User: The target is a bacterial RiboL-PSP-HEPN domain-containing protein: MAKIRTLSQLQEALDAEMSWRIKEISDFKLATKGQAASSKTFIRAGVALIYAHWEGFIKASSEIYLNFVDNQGHIYRDLKTCFAVFGLKGRLGLLSSGRKARSNIEALDFVLAEMDKPAKMSMSSAIDTESNLSSKVFVNIAESLDISTEPYATKFKLIDESLVSRRNKVAHGEYLDLPQADFIVLADEVLQMMRSYKTDIENAATLESYKRLGVGDVRNAVGTE

The starting design is a 63-residue minibinder: NEYIEKFRKSVERLREHGLASEPMLNIAQIFEDAIRKAKNPLLAKILQRAFSRIVRDTIEESQ

Predicted starting complex, target first:
Amino acid sequence: MAKIRTLSQLQEALDAEMSWRIKEISDFKLATKGQAASSKTFIRAGVALIYAHWEGFIKASSEIYLNFVDNQGHIYRDLKTCFAVFGLKGRLGLLSSGRKARSNIEALDFVLAEMDKPAKMSMSSAIDTESNLSSKVFVNIAESLDISTEPYATKFKLIDESLVSRRNKVAHGEYLDLPQADFIVLADEVLQMMRSYKTDIENAATLESYKRLGVGDVRNAVGTE
Amino acid sequence: NEYIEKFRKSVERLREHGLASEPMLNIAQIFEDAIRKAKNPLLAKILQRAFSRIVRDTIEESQ
């Protein structure tokens, strides 16, 4: 993944990920109108397609934001805790599972020694949709990036029942009887959530929400004459 | 139609990576049926490309 350093680069990367998905979903909706409009075959494929865009966009946009934060050059001490976790996760795992004092001391010493060093986030497996991007999995991803999930709370039932459950029926060979009108509503709701998540990332980056409030300003708060 | 051959290559990629699970093959069958029934070439193309990306993402997630 190309390094994303500026707000302009972040916005361009997010726009690129969103624009082709909007076009594909729009083209699909238009193309199905000329195909015996209530064809169950096209609607079932459409549910899988819409789900793939939901999963793919949340993953890609989250990785883009993490890439941007990683390239800001901040030390771990100056980042919100959730972002520091991406660079320190392996050692934190040792602490949580450790039974021997030496191993716990070494893991904690590593974490403390890294606090004043530039953060380096592991991008590999950083964002995990679990191949089943339910509301619970979405919340976990958003929280890992300090993205508020409150605006999405009214959509959790749509995510779990109207999107994920229907995709799972398709994947398990179960019959799905979904009218075209309901499919169009589902597609539009998913697009709206994707747009909202894109905006949330853009706002978080602009406001520098990834930075720990006040920690980097301790030197300035001491007063200099 | 030309999109069926491209679609089948994507299914073969799943098998080569050991990722042709029953759920994935069910989705593949739904896409194949839709591609074959599509009279609009744009619809067939959209479906083929979407499945190809689903396969790509599945492979990437497995690594």

Where do they meet?

Advisor: Binder helices 2 and 3 and their connecting loop cover a mostly helical site. The target offers nonpolar surface at F28, F42, A45, A48, L49 and A171, with polar groups at E24 and Q35. All structures and binding effects here are computed, not measured.

User: Binder L43, in helix 3, touches target F28, A31, T32, Q35 and F42. L43F: keep or toss?

Advisor: Toss; predicted binding worsens. The variant has no reliable placement on the target. A rigid ring may fit poorly where leucine nestles among five residues.

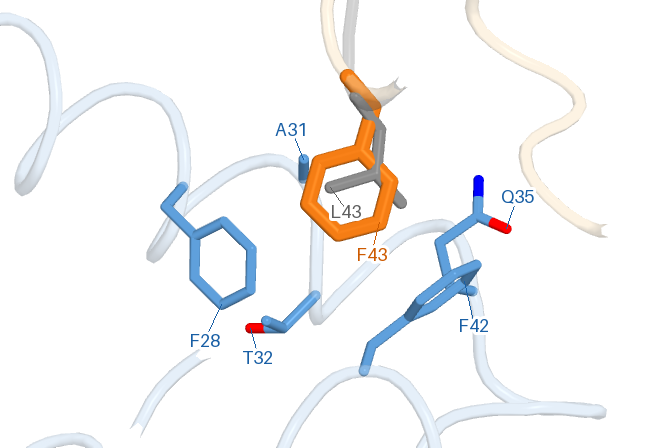
Binder L43F with target F28, A31, T32, Q35 and F42, showing the old side chain in gray, the new in orange and target residues in blue. Only one of the repeated predictions is pictured each time, with dashes for its possible hydrogen bonds; a bond that most other predictions lack is treated as absent in the text.

User: Binder A34, in helix 2, rests against target F42. Should A34Y be avoided?

Advisor: Yes, predicted binding drops sharply, and the binding geometry becomes uncertain. Alanine probably lets the helix approach closely, leaving no room for tyrosine.

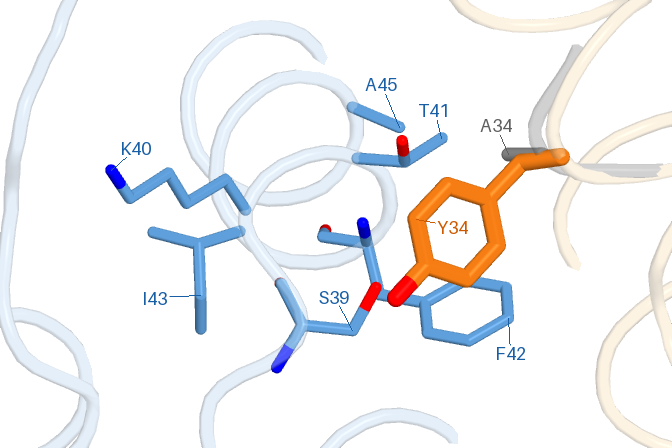
Binder A34Y, overlaid on the earlier pose, with target T41, F42 and A45.

User: Binder L47, in helix 3, contacts target F28. After L47F, does binding go down?

Advisor: Yes, it is predicted to go far down. No dependable complex emerges. Aromatic rings can pair favorably, but this one may lack the space to do so.

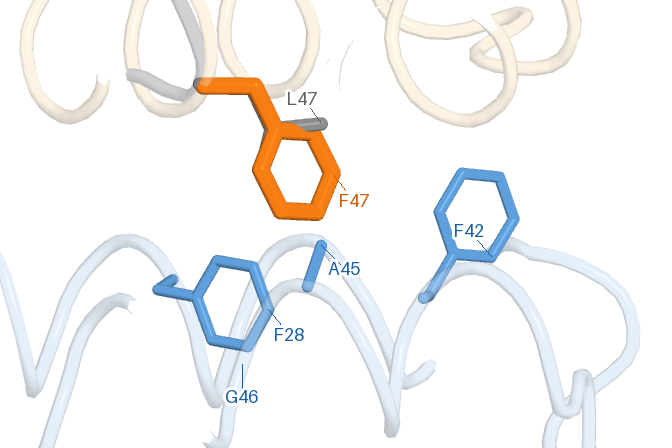
Binder L47F, overlaid on the earlier pose, with target F28, F42, A45 and G46.

User: Binder A34 meets target F42, while binder R53, in helix 3, lies against target W20 and forms a salt bridge with target E24. Would A34G+R53P bind weaker or stronger than the incumbent, the best design so far?

Advisor: Weaker, the prediction says, with no trustworthy pose. Glycine and proline both tend to destabilize helices, and proline cannot form the salt bridge, so either substitution could be responsible.

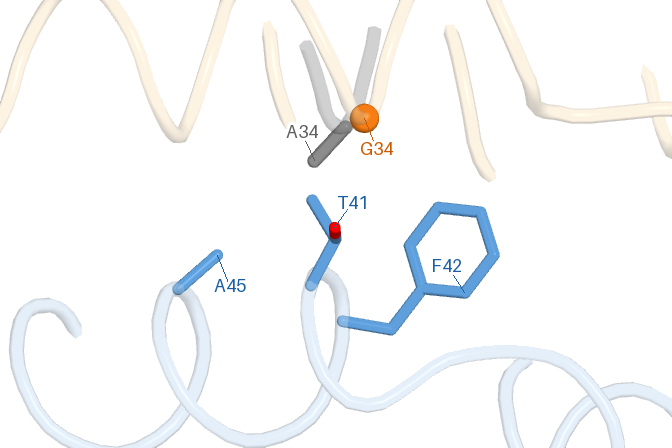
Binder A34G with target T41, F42 and A45.

User: Back to binder L43, among target F28, A31, T32, Q35 and F42. What's the effect of L43Y?

Advisor: Negative, as modelled. Its placement is uncertain, as with phenylalanine, which suggests that adding a hydroxyl does not fix the ring's mismatch in shape.

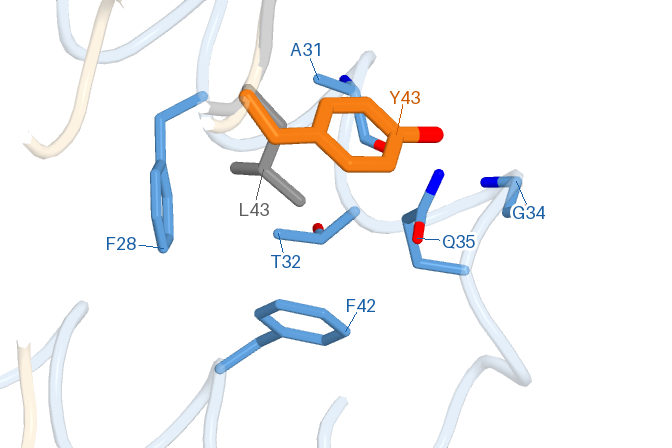
Binder L43Y, overlaid on the earlier pose, with target F28, A31, T32, Q35 and F42.

User: Binder I4, in helix 1, has no consistent target contact; binder I30, in helix 2, touches target R44, A45 and V170. Can I4L+I30A out-bind the incumbent?

Advisor: Yes, by a wide predicted margin, and it becomes the incumbent. Binder L4 still has no consistent contact, A30 keeps only target R44, and binder F31 now reaches target L49. A smaller residue at 30 may let the helix settle better, while leucine at 4 may help the fold. Their contributions cannot be separated.

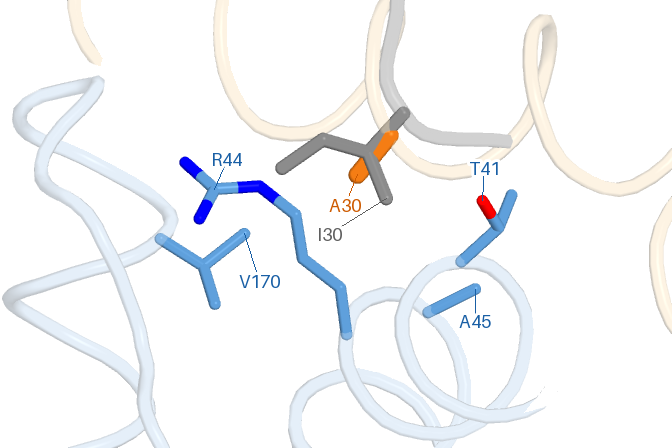
Binder I30A with target T41, R44, A45 and V170.

User: Binder R53 engages target W20 and E24, and its neighbor I54 touches target A52. R53K+I54Y: keep or toss?

Advisor: Toss; computed binding worsens greatly. Lysine retains target W20 but loses the salt bridge, and tyrosine only grazes target R167. Binder F31 and A50 lose target A45 and L49, respectively, suggesting that the disturbance spreads into the nonpolar center.

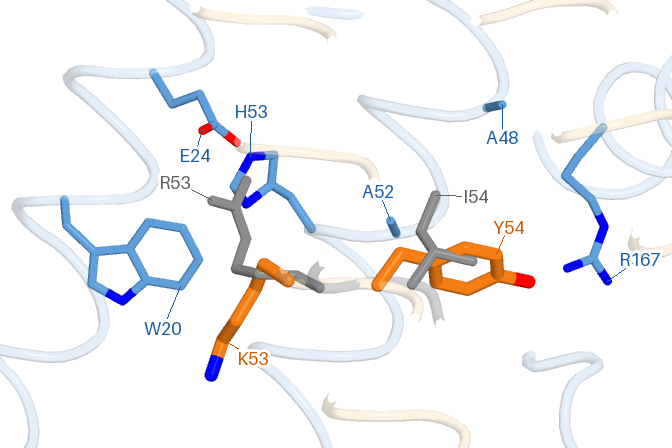
Binder R53K+I54Y with target W20, E24, A52 and R167.

User: Binder L43 sits in the patch around target F28 and F42. Should L43M be avoided?

Advisor: Yes, expected binding falls steeply. Methionine still touches target F28, A31, T32 and F42, and binder E61 gains target K59, but the backbone of binder K39 loses its hydrogen bond to target Q35. Leucine's branched shape may seat the adjoining loop better.

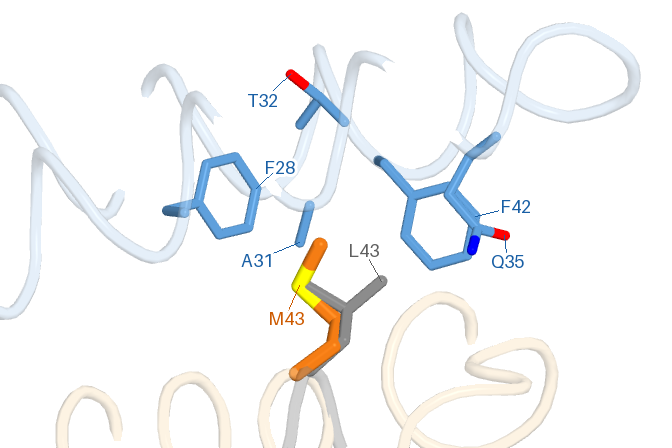
Binder L43M with target F28, A31, T32, Q35 and F42.

User: Binder K37 ends helix 2 against target T41 and F42; the backbone of binder loop residue K39 hydrogen-bonds to target Q35. After K37R+K39R, does binding go down?

Advisor: Yes, the predicted loss is large. Binder R37 keeps target T41 but loses F42, while binder R39 retains the backbone bond. Charge is unchanged, so arginine's bulk may matter, though the contacts hardly explain so large a drop.

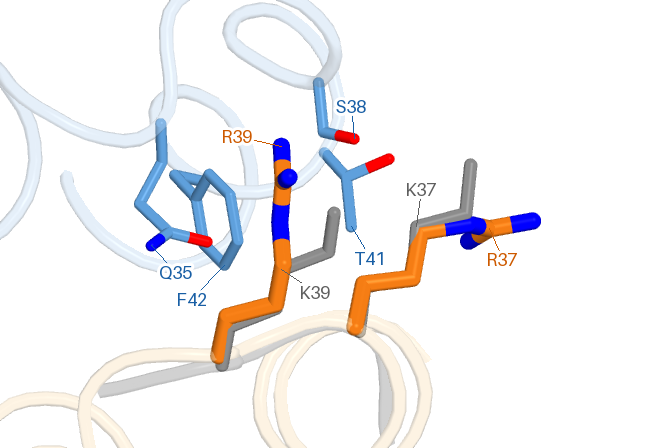
Binder K37R+K39R with target Q35, S38, T41 and F42.

User: In binder helix 2, P23 touches target A171 and A34 touches target F42. Would P23A+A34W bind weaker or stronger than the incumbent?

Advisor: Much weaker, by prediction, and it cannot be placed reliably. Crowding by tryptophan would agree with A34Y, although removing the proline may also contribute.

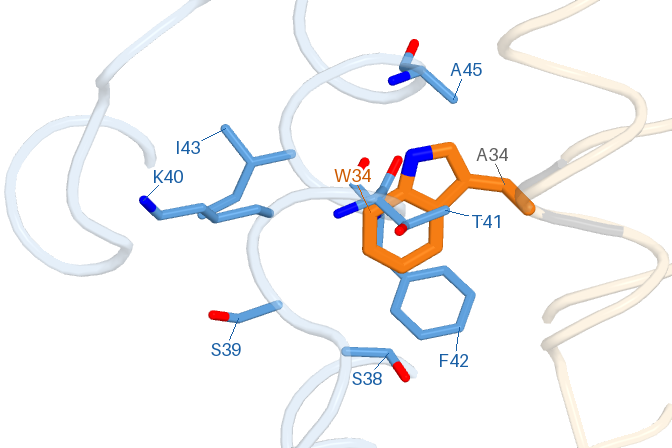
Binder A34W, overlaid on the earlier pose, with target S38, T41, F42 and A45.

User: Binder K37 leans on target T41 and F42. What's the effect of K37A?

Advisor: Positive, as computed, so it joins I4L+I30A in the incumbent. Alanine keeps contact with target F42, and the backbones of binder A37 and N40 both gain hydrogen bonds to target Q35. Removing the long side chain plausibly lets the loop settle closer.

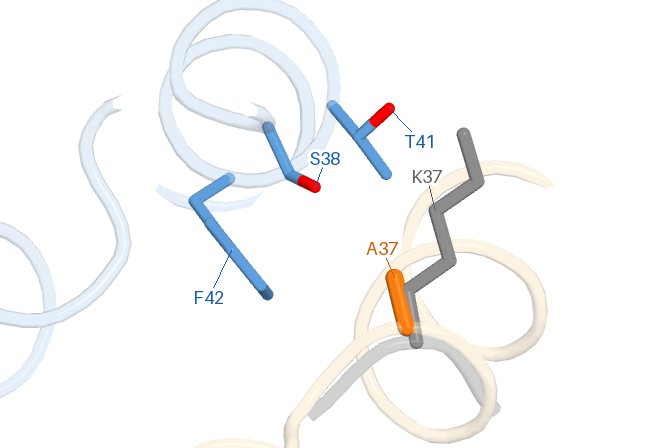
Binder K37A with target S38, T41 and F42.

User: Binder K39 now rests on target Q35 besides bonding to it through the backbone, and binder R53 holds target W20 and E24. Can K39D+R53K out-bind the incumbent?

Advisor: No, it is predicted to fall far short. Aspartate keeps the backbone bond and adds another hydrogen bond to target Q35, but binder N40 loses its own. Lysine retains only target W20. Both variants containing R53K lose the salt bridge, making lysine's shorter reach a suspect, though neither isolates it.

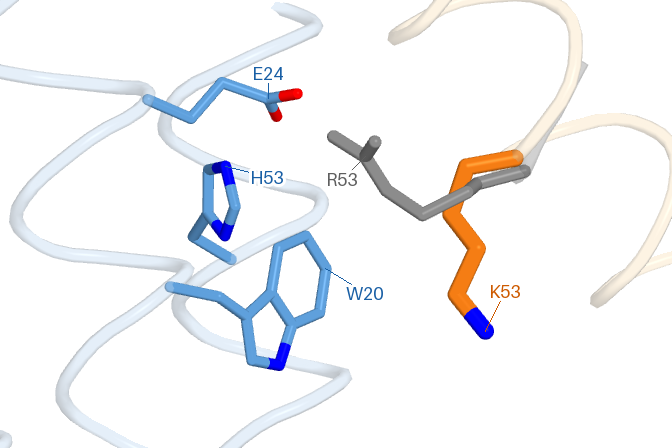
Binder R53K with target W20, E24 and H53.

User: Binder N26, in helix 2, touches target A171 and G173 and hydrogen-bonds to the A171 backbone; binder K39 engages target Q35. N26L+K39H: keep or toss?

Advisor: Toss; modelled binding is far worse, with no credible pose. Leucine's side chain cannot hydrogen-bond, which is a plausible cost, but histidine's share is unknown.

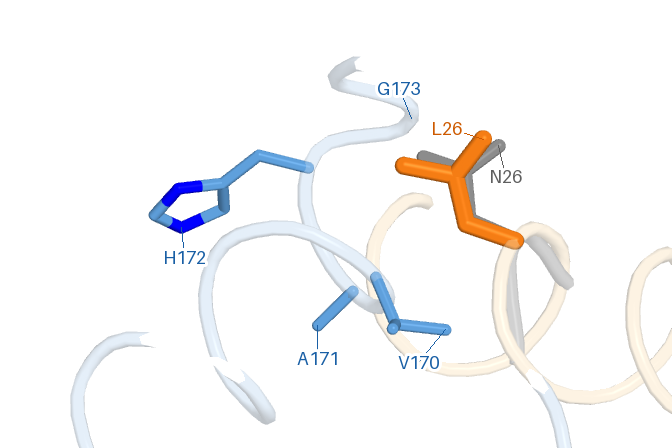
Binder N26L, overlaid on the earlier pose, with target V170, A171, H172 and G173.

User: Binder R53 pairs with target E24 and lies along target W20. Should R53Y be avoided?

Advisor: Yes, predicted binding drops. Tyrosine meets target L49 and A52 instead, and the binder shifts, with its P23 and N26 losing target A171 and its I27 gaining target R44 and G173. Arginine seems to help hold the whole interface in register.

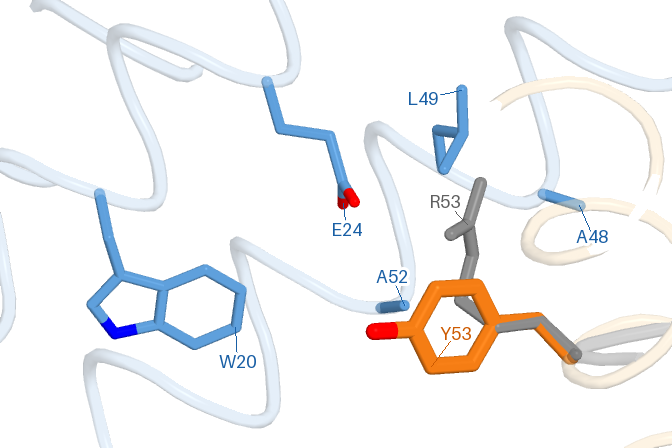
Binder R53Y, with the old binder overlaid on the new pose, beside target W20, E24, L49 and A52.

User: Binder F31, in helix 2, covers target A45, A48 and L49; binder A37 engages target Q35 and F42. After F31M+A37S, does binding go down?

Advisor: Yes, it is expected to fall a long way. Both new residues make only glancing contacts, binder N40 loses its bond to target Q35, and binder A50 leaves target L49. Methionine may cover the patch less fully than a ring, and polar serine may suit target F42 less well than alanine.

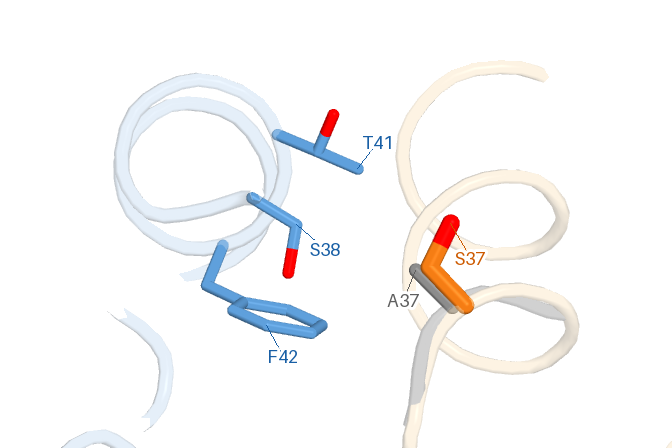
Binder A37S with target S38, T41 and F42.

User: The backbone of binder loop residue N40 hydrogen-bonds to target Q35. Would N40R bind weaker or stronger than the incumbent?

Advisor: Probably neither; the predictions are roughly equal, and the incumbent stays. Arginine just brushes target L30, A31 and Q35, without the backbone bond, so that bond may be dispensable.

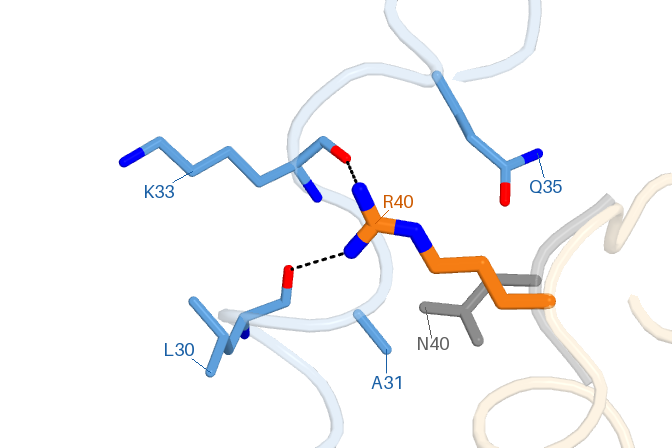
Binder N40R with target L30, A31, K33 and Q35.

User: Binder E22, in helix 2, skims target A171; binder L43 contacts target F28, A31, T32 and F42. What's the effect of E22V+L43G?

Advisor: Negative, by prediction. Valine also only skims target A171, while glycine scarcely reaches target A31 and F42. Binder A37 and N40 lose their bonds to target Q35. Removing leucine probably leaves a gap and loosens the loop, though valine's effect is not separated.

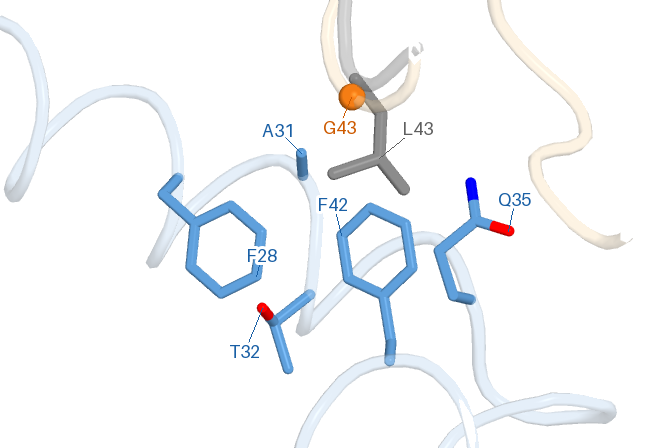
Binder L43G with target F28, A31, T32, Q35 and F42.

User: Which design is best overall?

Advisor: I4L+I30A+K37A has a confidently modelled interface and is predicted to bind far better than the start. Its sequence is: NEYLEKFRKSVERLREHGLASEPMLNIAQAFEDAIRAAKNPLLAKILQRAFSRIVRDTIEESQ

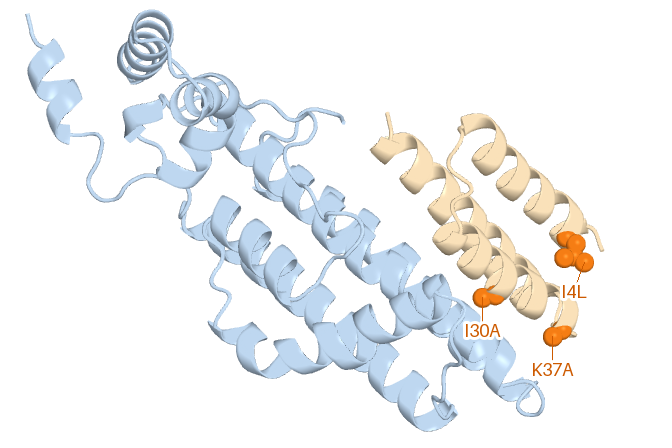
The final complex, with the target in pale blue, the binder in pale orange and the I4L+I30A+K37A side chains as orange spheres.

User: What does this target want from a binder?

Advisor: The predictions favor a closely fitted nonpolar center: binder F31 over target A45, A48 and L49, and binder leucines 43 and 47 against target F28. They favor small residues along binder helix 2, with alanine at 34 and 37 facing target F42, and at 30, where the evidence comes paired with I4L.

Around that center, the favored polar anchors are binder N26 to the target A171 backbone, the binder backbone at 37 and 39 to target Q35, and binder R53 to target E24, beside W20. Binder position 40 tolerates arginine.

On the binder, the predictions argue against aromatic rings at 34, 43, 47 and 53, and methionine at 43. With less certainty, because the substitutions come in pairs, they also disfavor lysine at 53, glycine or proline within the contacting helices, and replacing N26 or F31.